A nanobody against a BrnT family toxin

The surface this nanobody covers on its target, a bacterial BrnT family toxin, consists of a helix, the stretch of chain near the amino terminus, and neighboring loops. It mixes exposed hydrophobic side chains with charged ones. All structures and binding outcomes here come from computation, and none has been measured.

Target sequence: MTPLQLRFVDNAFKHGVTEDEIWEVFLNRNLSCVIVLYRKSGAEKIYNALGASEAGRYLVIGFVKETERTYRVIHANDMKDFERKRFKKLRHKK

Starting nanobody: DVQLVESGGGLVQPGGSLRLSCAASESIVGKYFMAWYRQGPGEQRELVAVIFTRGGTYYADSVKGRFTISRDNAKNMVYLLMSNLRPEDTAVYYCNRIQKEPWGQGTQVTVSS

This is the structural model for those sequences.
């Protein structure tokens, strides 16, 4: 489900990914993002969205689901090599 | 404070078309993602369409292929062309920067046979 609202922690932007690029990852219809469970921290589940900005920048967006429609973004980075491999593999699933 | 005025709504038969307009009081169109939202009776507000600053678009699955978002940056206007309208498209339609307040009054679209 596409989120209606994103909230950002203070450090979410420290690696040079902009709020607009994060929205583009979630909204990109030409290259749909893939959401995977990244970690459980106590009762809190942390997810990663693997996708691309409109300009084709491959990104990993870490977030917590506060509600079905509200995600709290905790980090955003360019994909590393292993994340690109995973993203390509997941995109090729039926 | 940016003011947003939606217009162009009305009563239309199923299969009909409408063009919604959104006038912003400040020069924000082209600087920010602009979006159309809608809220049907007893429903939560739904994101319908987005136009990105670089011109790309997003559409909710429920309207893809039937609705087209566009803008005129010089006139500070955003538009939503709605085609092949269905009763489930009945809602108050709002435009704004993505995830921003305040909301305008919206424009009512009613699709009824």

Numbering runs sequentially along each chain, with no antibody scheme applied. The target's helix presents E19, D20, W23, E24 and L27, its strand offers Q5 and L6, and its loops carry T2, L4, N28, R29, N30, E54 and A55. Each round mutates the running best, initially the starting nanobody, and is compared with it.

Problem: What happens when F52N puts a small polar side chain into the binder's CDR2?

Solution: The predicted effect is strongly negative. Binder F52 rests against target L27 and E54, and with asparagine the model cannot place the nanobody reliably. The ring probably supplies hydrophobic cover for L27 that an amide cannot.

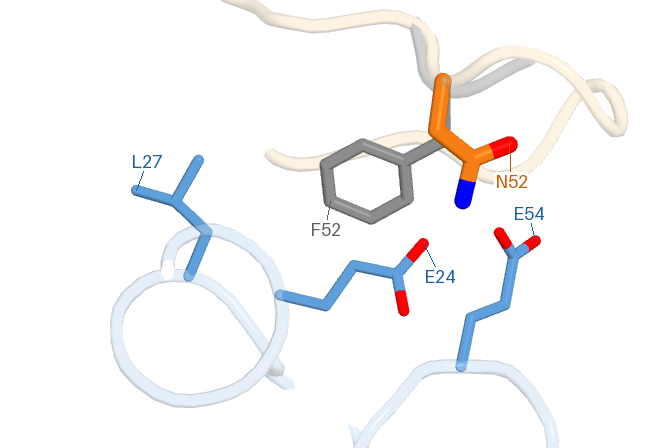
F52N laid onto the earlier design's pose near target E24, L27 and E54, with the old side chain gray, the new one orange and target residues blue. Here and below, any dashes link polar atoms that lie close in one sampled model; the text counts only contacts that most of the models share.

Problem: How does R54V, also in CDR2, fare?

Solution: It scores below the running best. Binder R54 only grazes target E54 and A55, and valine keeps no lasting contact. Binder G56 also loses its backbone hydrogen bond to target E54, and binder F33 leaves target W23. The arginine may help position the loop beside this acidic patch.

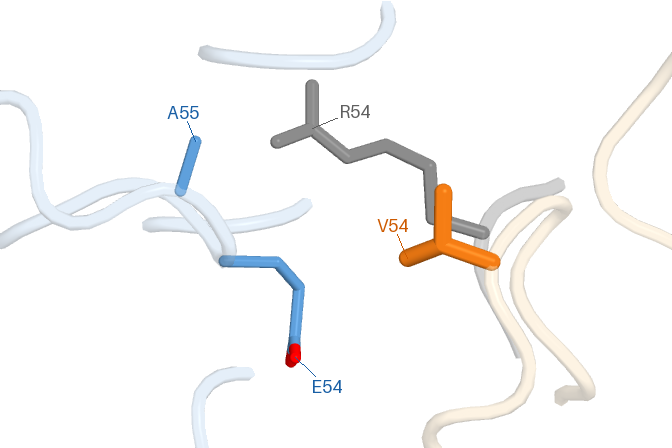
R54V with target E54 and A55.

Problem: What do F33L+F52K+G56N+I98S, spread over all three CDRs, do together?

Solution: The calculation heavily disfavors them. Originally, binder F33 lies against target D20, W23 and E24, binder F52 covers target L27, the binder G56 backbone bonds to target E54, and binder I98 meets target W23. The variant has no dependable placement. Losing the ring at 52 is a plausible cause, but no mutation is isolated.

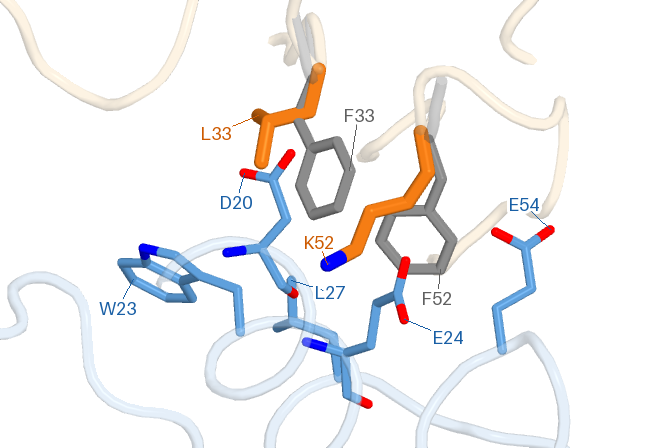
F33L and F52K laid onto the earlier design's pose, with target D20, W23, E24, L27 and E54.

Problem: What follows from Y58I, an aromatic-to-aliphatic exchange in CDR2?

Solution: The mutation is computed to be unfavorable. Binder Y58 spans target T2, L27 and R29, while isoleucine keeps L27 and R29 but misses T2. Binder R54 settles against target E54, but framework Y37 loses target L4. A broad ring seems to cover this spot better than a branched chain.

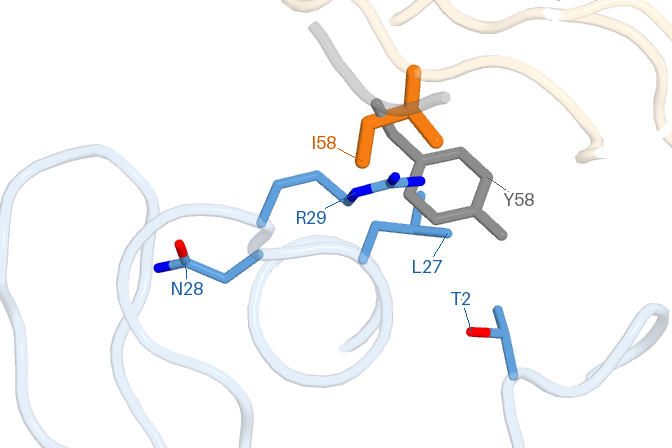
Y58I with target T2, L27, N28 and R29.

Problem: What if F52G removes that CDR2 side chain altogether?

Solution: The variant scores below the running best. Glycine holds neither of the phenylalanine's partners, target L27 and E54, and the binder G56 backbone bond to target E54 disappears. Binder F33 picks up target L27. The penalty is smaller than with asparagine, perhaps because an empty space costs less than a polar group beside leucine.

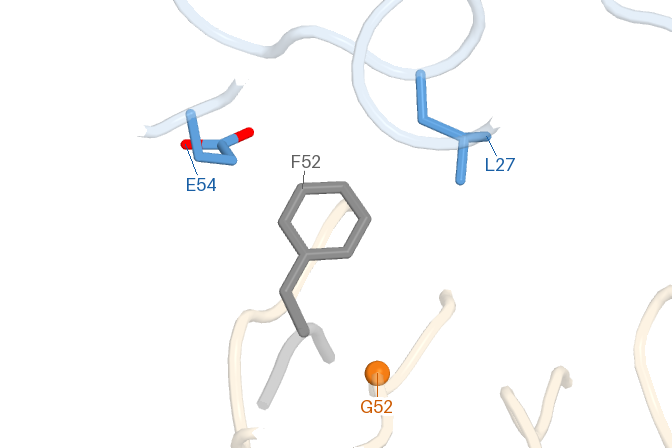
F52G with target L27 and E54.

Problem: What does K100R, one basic residue for another in CDR3, bring?

Solution: The predicted effect is about neutral, and the running best stays. Binder K100 just brushes target E19, whereas arginine forms a salt bridge with it. An exposed ion pair may gain little over the same charges surrounded by water.

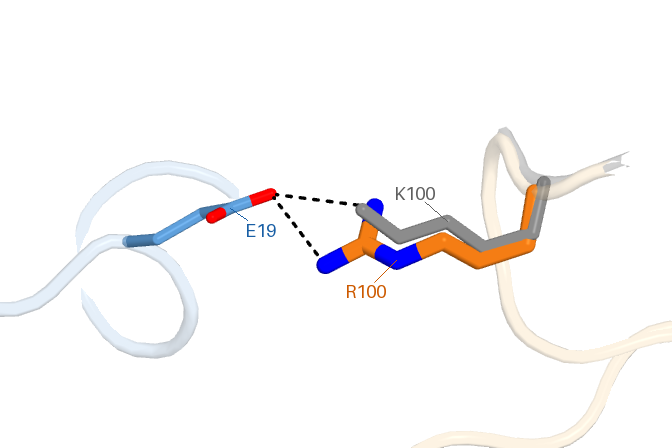
K100R with target E19.

Problem: How does G56D, which adds an acid to CDR2, turn out?

Solution: It is computed to be highly unfavorable. Binder G56 hydrogen bonds through its backbone to target E54, and with aspartate no trustworthy binding arrangement emerges. Repulsion between the two carboxylates is a likely explanation.

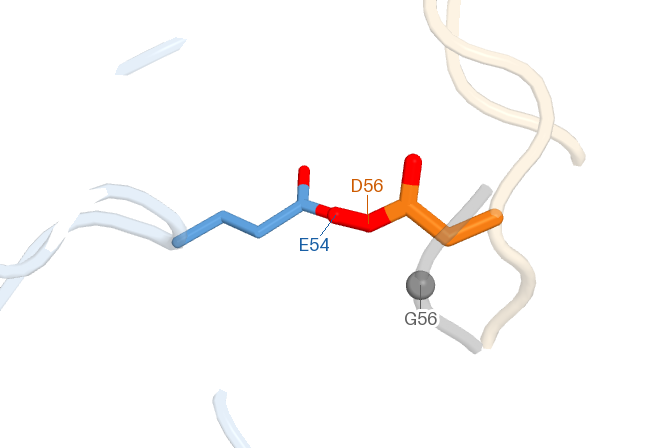
G56D with target E54.

Problem: What comes of Q99T, a shorter polar residue in CDR3?

Solution: The calculation disfavors it. Binder Q99 lies along target Q5, L6 and W23 and hydrogen bonds to the backbone of L6. With threonine the placement becomes uncertain. Its hydroxyl presumably cannot reach the strand as glutamine's amide does.

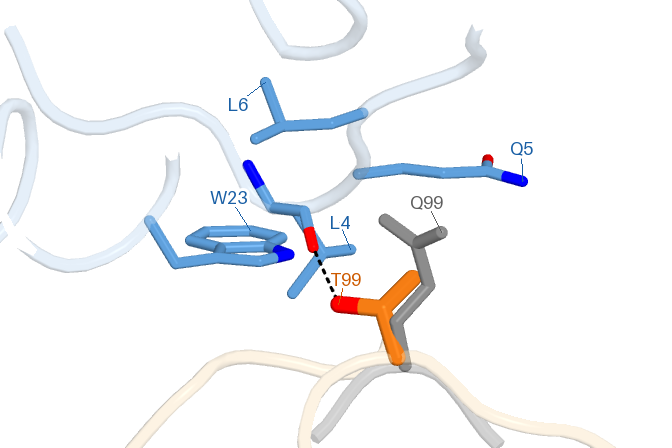
Q99T with target L4, Q5, L6 and W23.

Problem: Where does F33W+Y58N+Y59H+I98K, involving every CDR, leave the design?

Solution: It scores below the running best, and the nanobody shifts on the target. Binder W33 meets target W23 and L27, giving up D20 and E24. Binder N58 trades the tyrosine's contact with target T2 for N28 and hydrogen bonds to the backbones of L27 and R29. Binder H59, like the tyrosine, only skims target R29, and binder K98 leaves target W23 for a salt bridge with E19.

Binder Q99 meanwhile moves its hydrogen bond from target L6 to L4. The new polar contacts apparently do not repay the old fit, though the blame cannot be divided.

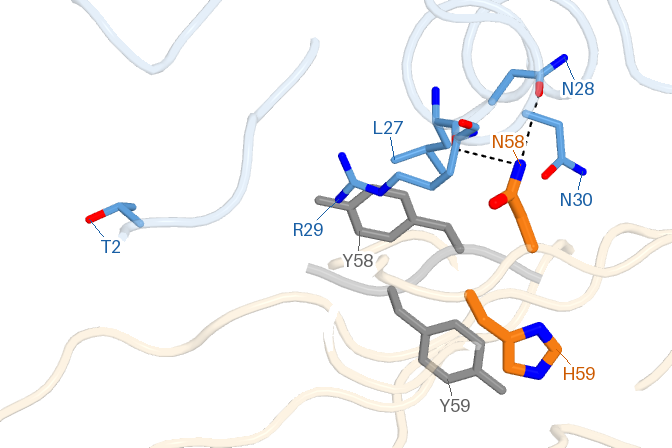
Y58N and Y59H with target T2, L27, N28, R29 and N30.

Problem: What is the effect of K100G, which strips a side chain from CDR3?

Solution: The predicted effect is positive, and the variant becomes the running best. The lysine's faint contact with target E19 goes and glycine adds none, so the contacts do not explain the gain. Glycine might let CDR3 adopt a more comfortable backbone shape.

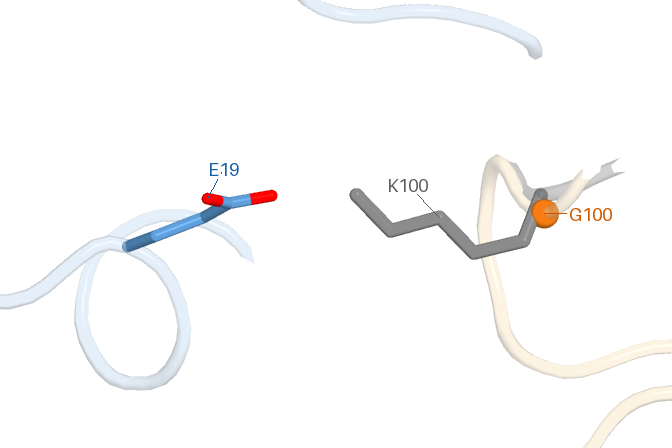
K100G with target E19.

Problem: How does F33L in CDR1 behave on its own?

Solution: The calculation favors it, and it joins K100G in the running best. Leucine gives up the phenylalanine's contact with target W23, keeps D20 and E24, and adds a backbone hydrogen bond to D20. Binder R54 now lies against target E54 and A55, with a backbone bond to E54. Framework contacts fall away, from binder Y37 to target L4 and from binder Q44 and R45 to target R69. The smaller side chain may let CDR1 and CDR2 seat more closely.

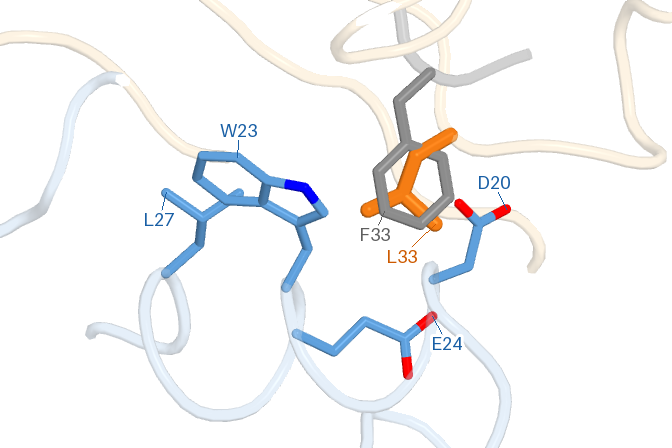
F33L with target D20, W23, E24 and L27.

Problem: What does I98K alone do in CDR3?

Solution: It scores far below the running best. Binder I98 rests on target W23, while lysine leaves that ring and makes only a glancing contact with E19. Binder Q99 loses both target W23 and its bond to the L6 backbone. Binder L33 trades target E24 for W23, and binder Y37 regains target L4. The isoleucine appears to be a hydrophobic anchor that also holds its neighbor in place.

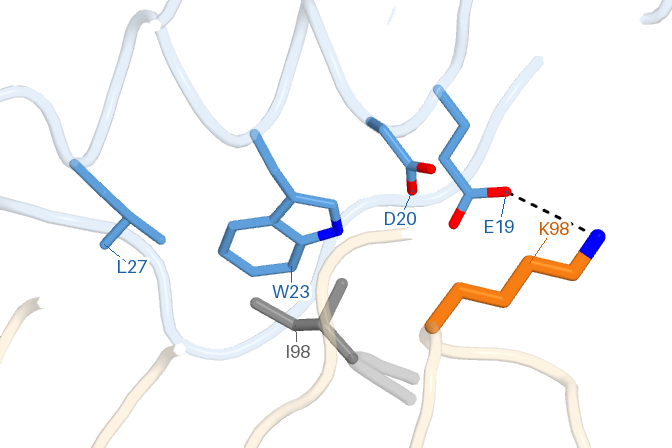
I98K with target E19, D20, W23 and L27.

Problem: What results from G55I+G56I+Y58W+E101R, in CDR2 and CDR3?

Solution: The set is computed to be favorable, and all four mutations enter the running best. Binder I55 and I56 keep the glycines' backbone bonds to target E54, and I56 adds packing against target N30 and E54. Binder W58 reaches target T2 as well as L27 and R29, the tyrosine's partners at this stage. Position 101 has no persistent target contact before or after.

Elsewhere, binder F52 gains target N28 and binder R97 forms a salt bridge with target D20, while binder D61 loses its bridge to target R29. Broader packing by CDR2 is a reasonable explanation, but no single mutation can take the credit.

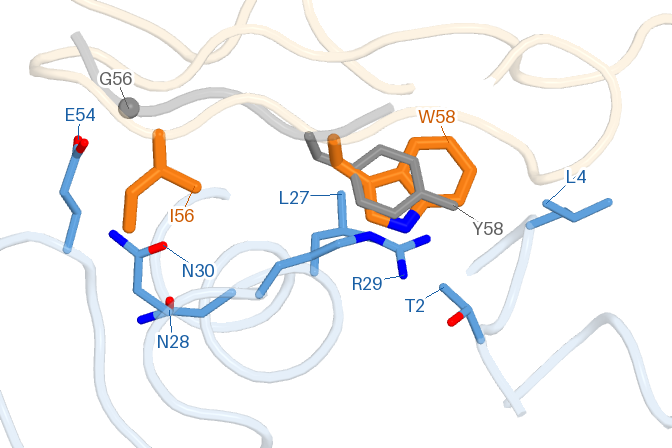
Y58W and G56I with target T2, L4, L27, N28, R29, N30 and E54.

Problem: What happens when T53F places another ring in CDR2?

Solution: The predicted effect is negative. Phenylalanine keeps the threonine's backbone bond to target E54 and adds contact with target D20 and E24. However, binder R97 loses its salt bridge to D20, and binder R54 slips off target A55. A bulky nonpolar ring probably suits these acids poorly and crowds out their partner.

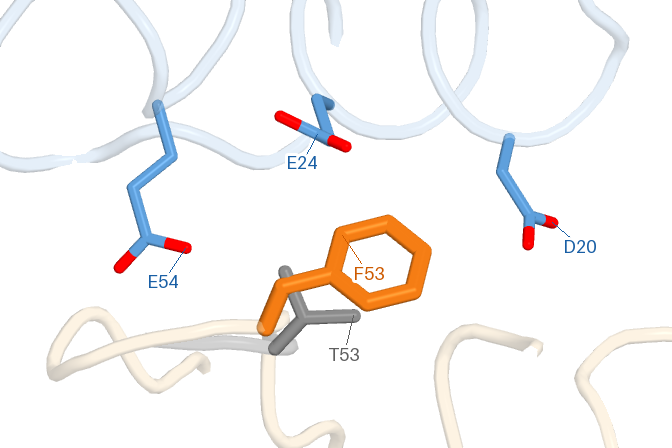
T53F with target D20, E24 and E54.

Problem: How does F52H+R54A+Y59L+R97L, across CDR2 and CDR3, compare?

Solution: It is strongly disfavored by the calculation, which finds no convincing placement. The mutations replace binder F52 over target E24, L27, N28 and E54, binder R54 against target E54 and A55, binder Y59 lightly touching target R29, and binder R97 paired with target D20. Removing two positive charges and a hydrophobic ring plausibly hurts on this surface, but their shares are unknown.

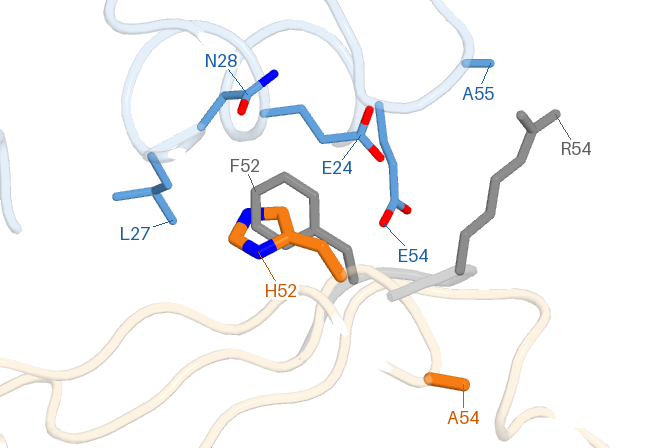
F52H and R54A laid onto the earlier design's pose, with target E24, L27, N28, E54 and A55.

Problem: What about T53P+I55G+I56G+W58Y, which adds a proline and restores three starting residues in CDR2?

Solution: The combination is computed to be unfavorable. Proline, lacking an amide hydrogen, loses the threonine's backbone bond to target E54 and only grazes target E24 and E54. The glycines keep their bonds to E54, but the packing of binder I56 against target N30 and E54 is gone. Binder Y58 covers the same residues as tryptophan, and binder D61 regains its bridge to target R29. The proline, the reversions or both could be responsible.

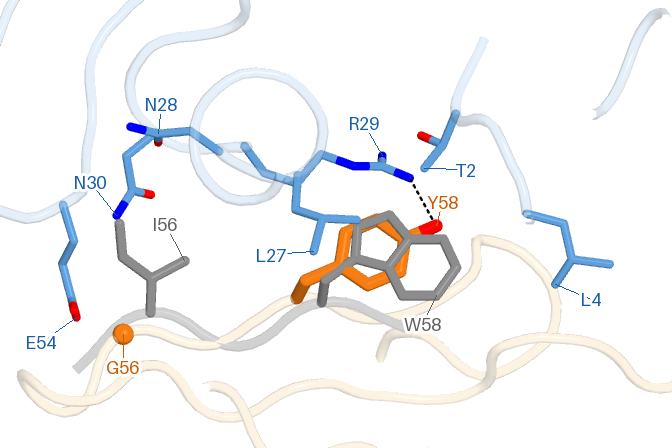
W58Y and I56G with target T2, L4, L27, N28, R29, N30 and E54.

Problem: How does the design respond to F52E, an acid in place of the CDR2 ring?

Solution: It scores far below the running best. Binder F52 sits among target E24, L27, N28 and E54, and with glutamate the model settles on no reliable pose. The mutation likely both uncovers the leucine and forces a negative charge between two others.

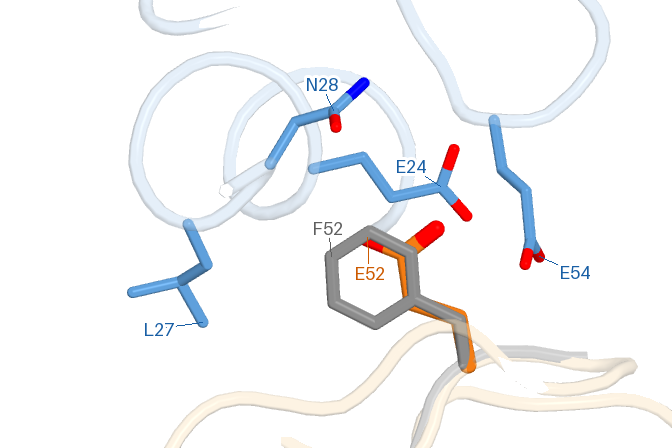
F52E laid onto the earlier design's pose, with target E24, L27, N28 and E54.

The best design overall carries F33L+G55I+G56I+Y58W+K100G+E101R. It scores far above the starting nanobody, and its interface is predicted with confidence.

Final nanobody: DVQLVESGGGLVQPGGSLRLSCAASESIVGKYLMAWYRQGPGEQRELVAVIFTRIITWYADSVKGRFTISRDNAKNMVYLLMSNLRPEDTAVYYCNRIQGRPWGQGTQVTVSS

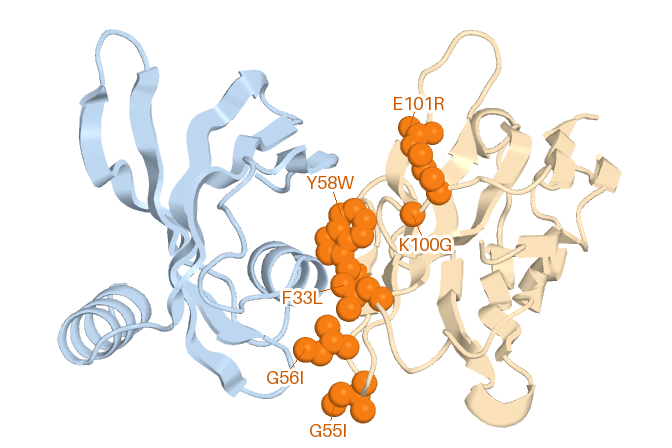
The whole final complex, with the target pale blue, the binder pale orange and the side chains that differ from the start as orange spheres.

What, then, does this target want from a binder? The predictions favor hydrophobic cover for its helix: binder F52, assisted by V50, over target L27, and binder I98 against target W23. They favor glutamine at binder 99, long enough to bond to the target L6 backbone, and leucine over phenylalanine at binder 33. An aromatic residue at binder 58 is preferred for spanning target T2, L27 and R29.

The backbone of binder residues 53 to 56 holds target E54, with arginine preferred to valine at binder 54. Isoleucines at binder 55 and 56, tryptophan at 58 and arginine at 101 are supported only as a group, and the same design pairs binder R97 with target D20. Glycine is favored at binder 100.

The calculations argue against polar or missing side chains at binder 52, an acid at 56, a bulky ring at 53, lysine at 98 and threonine at 99. They also show no clear reward for forming a salt bridge with target E19.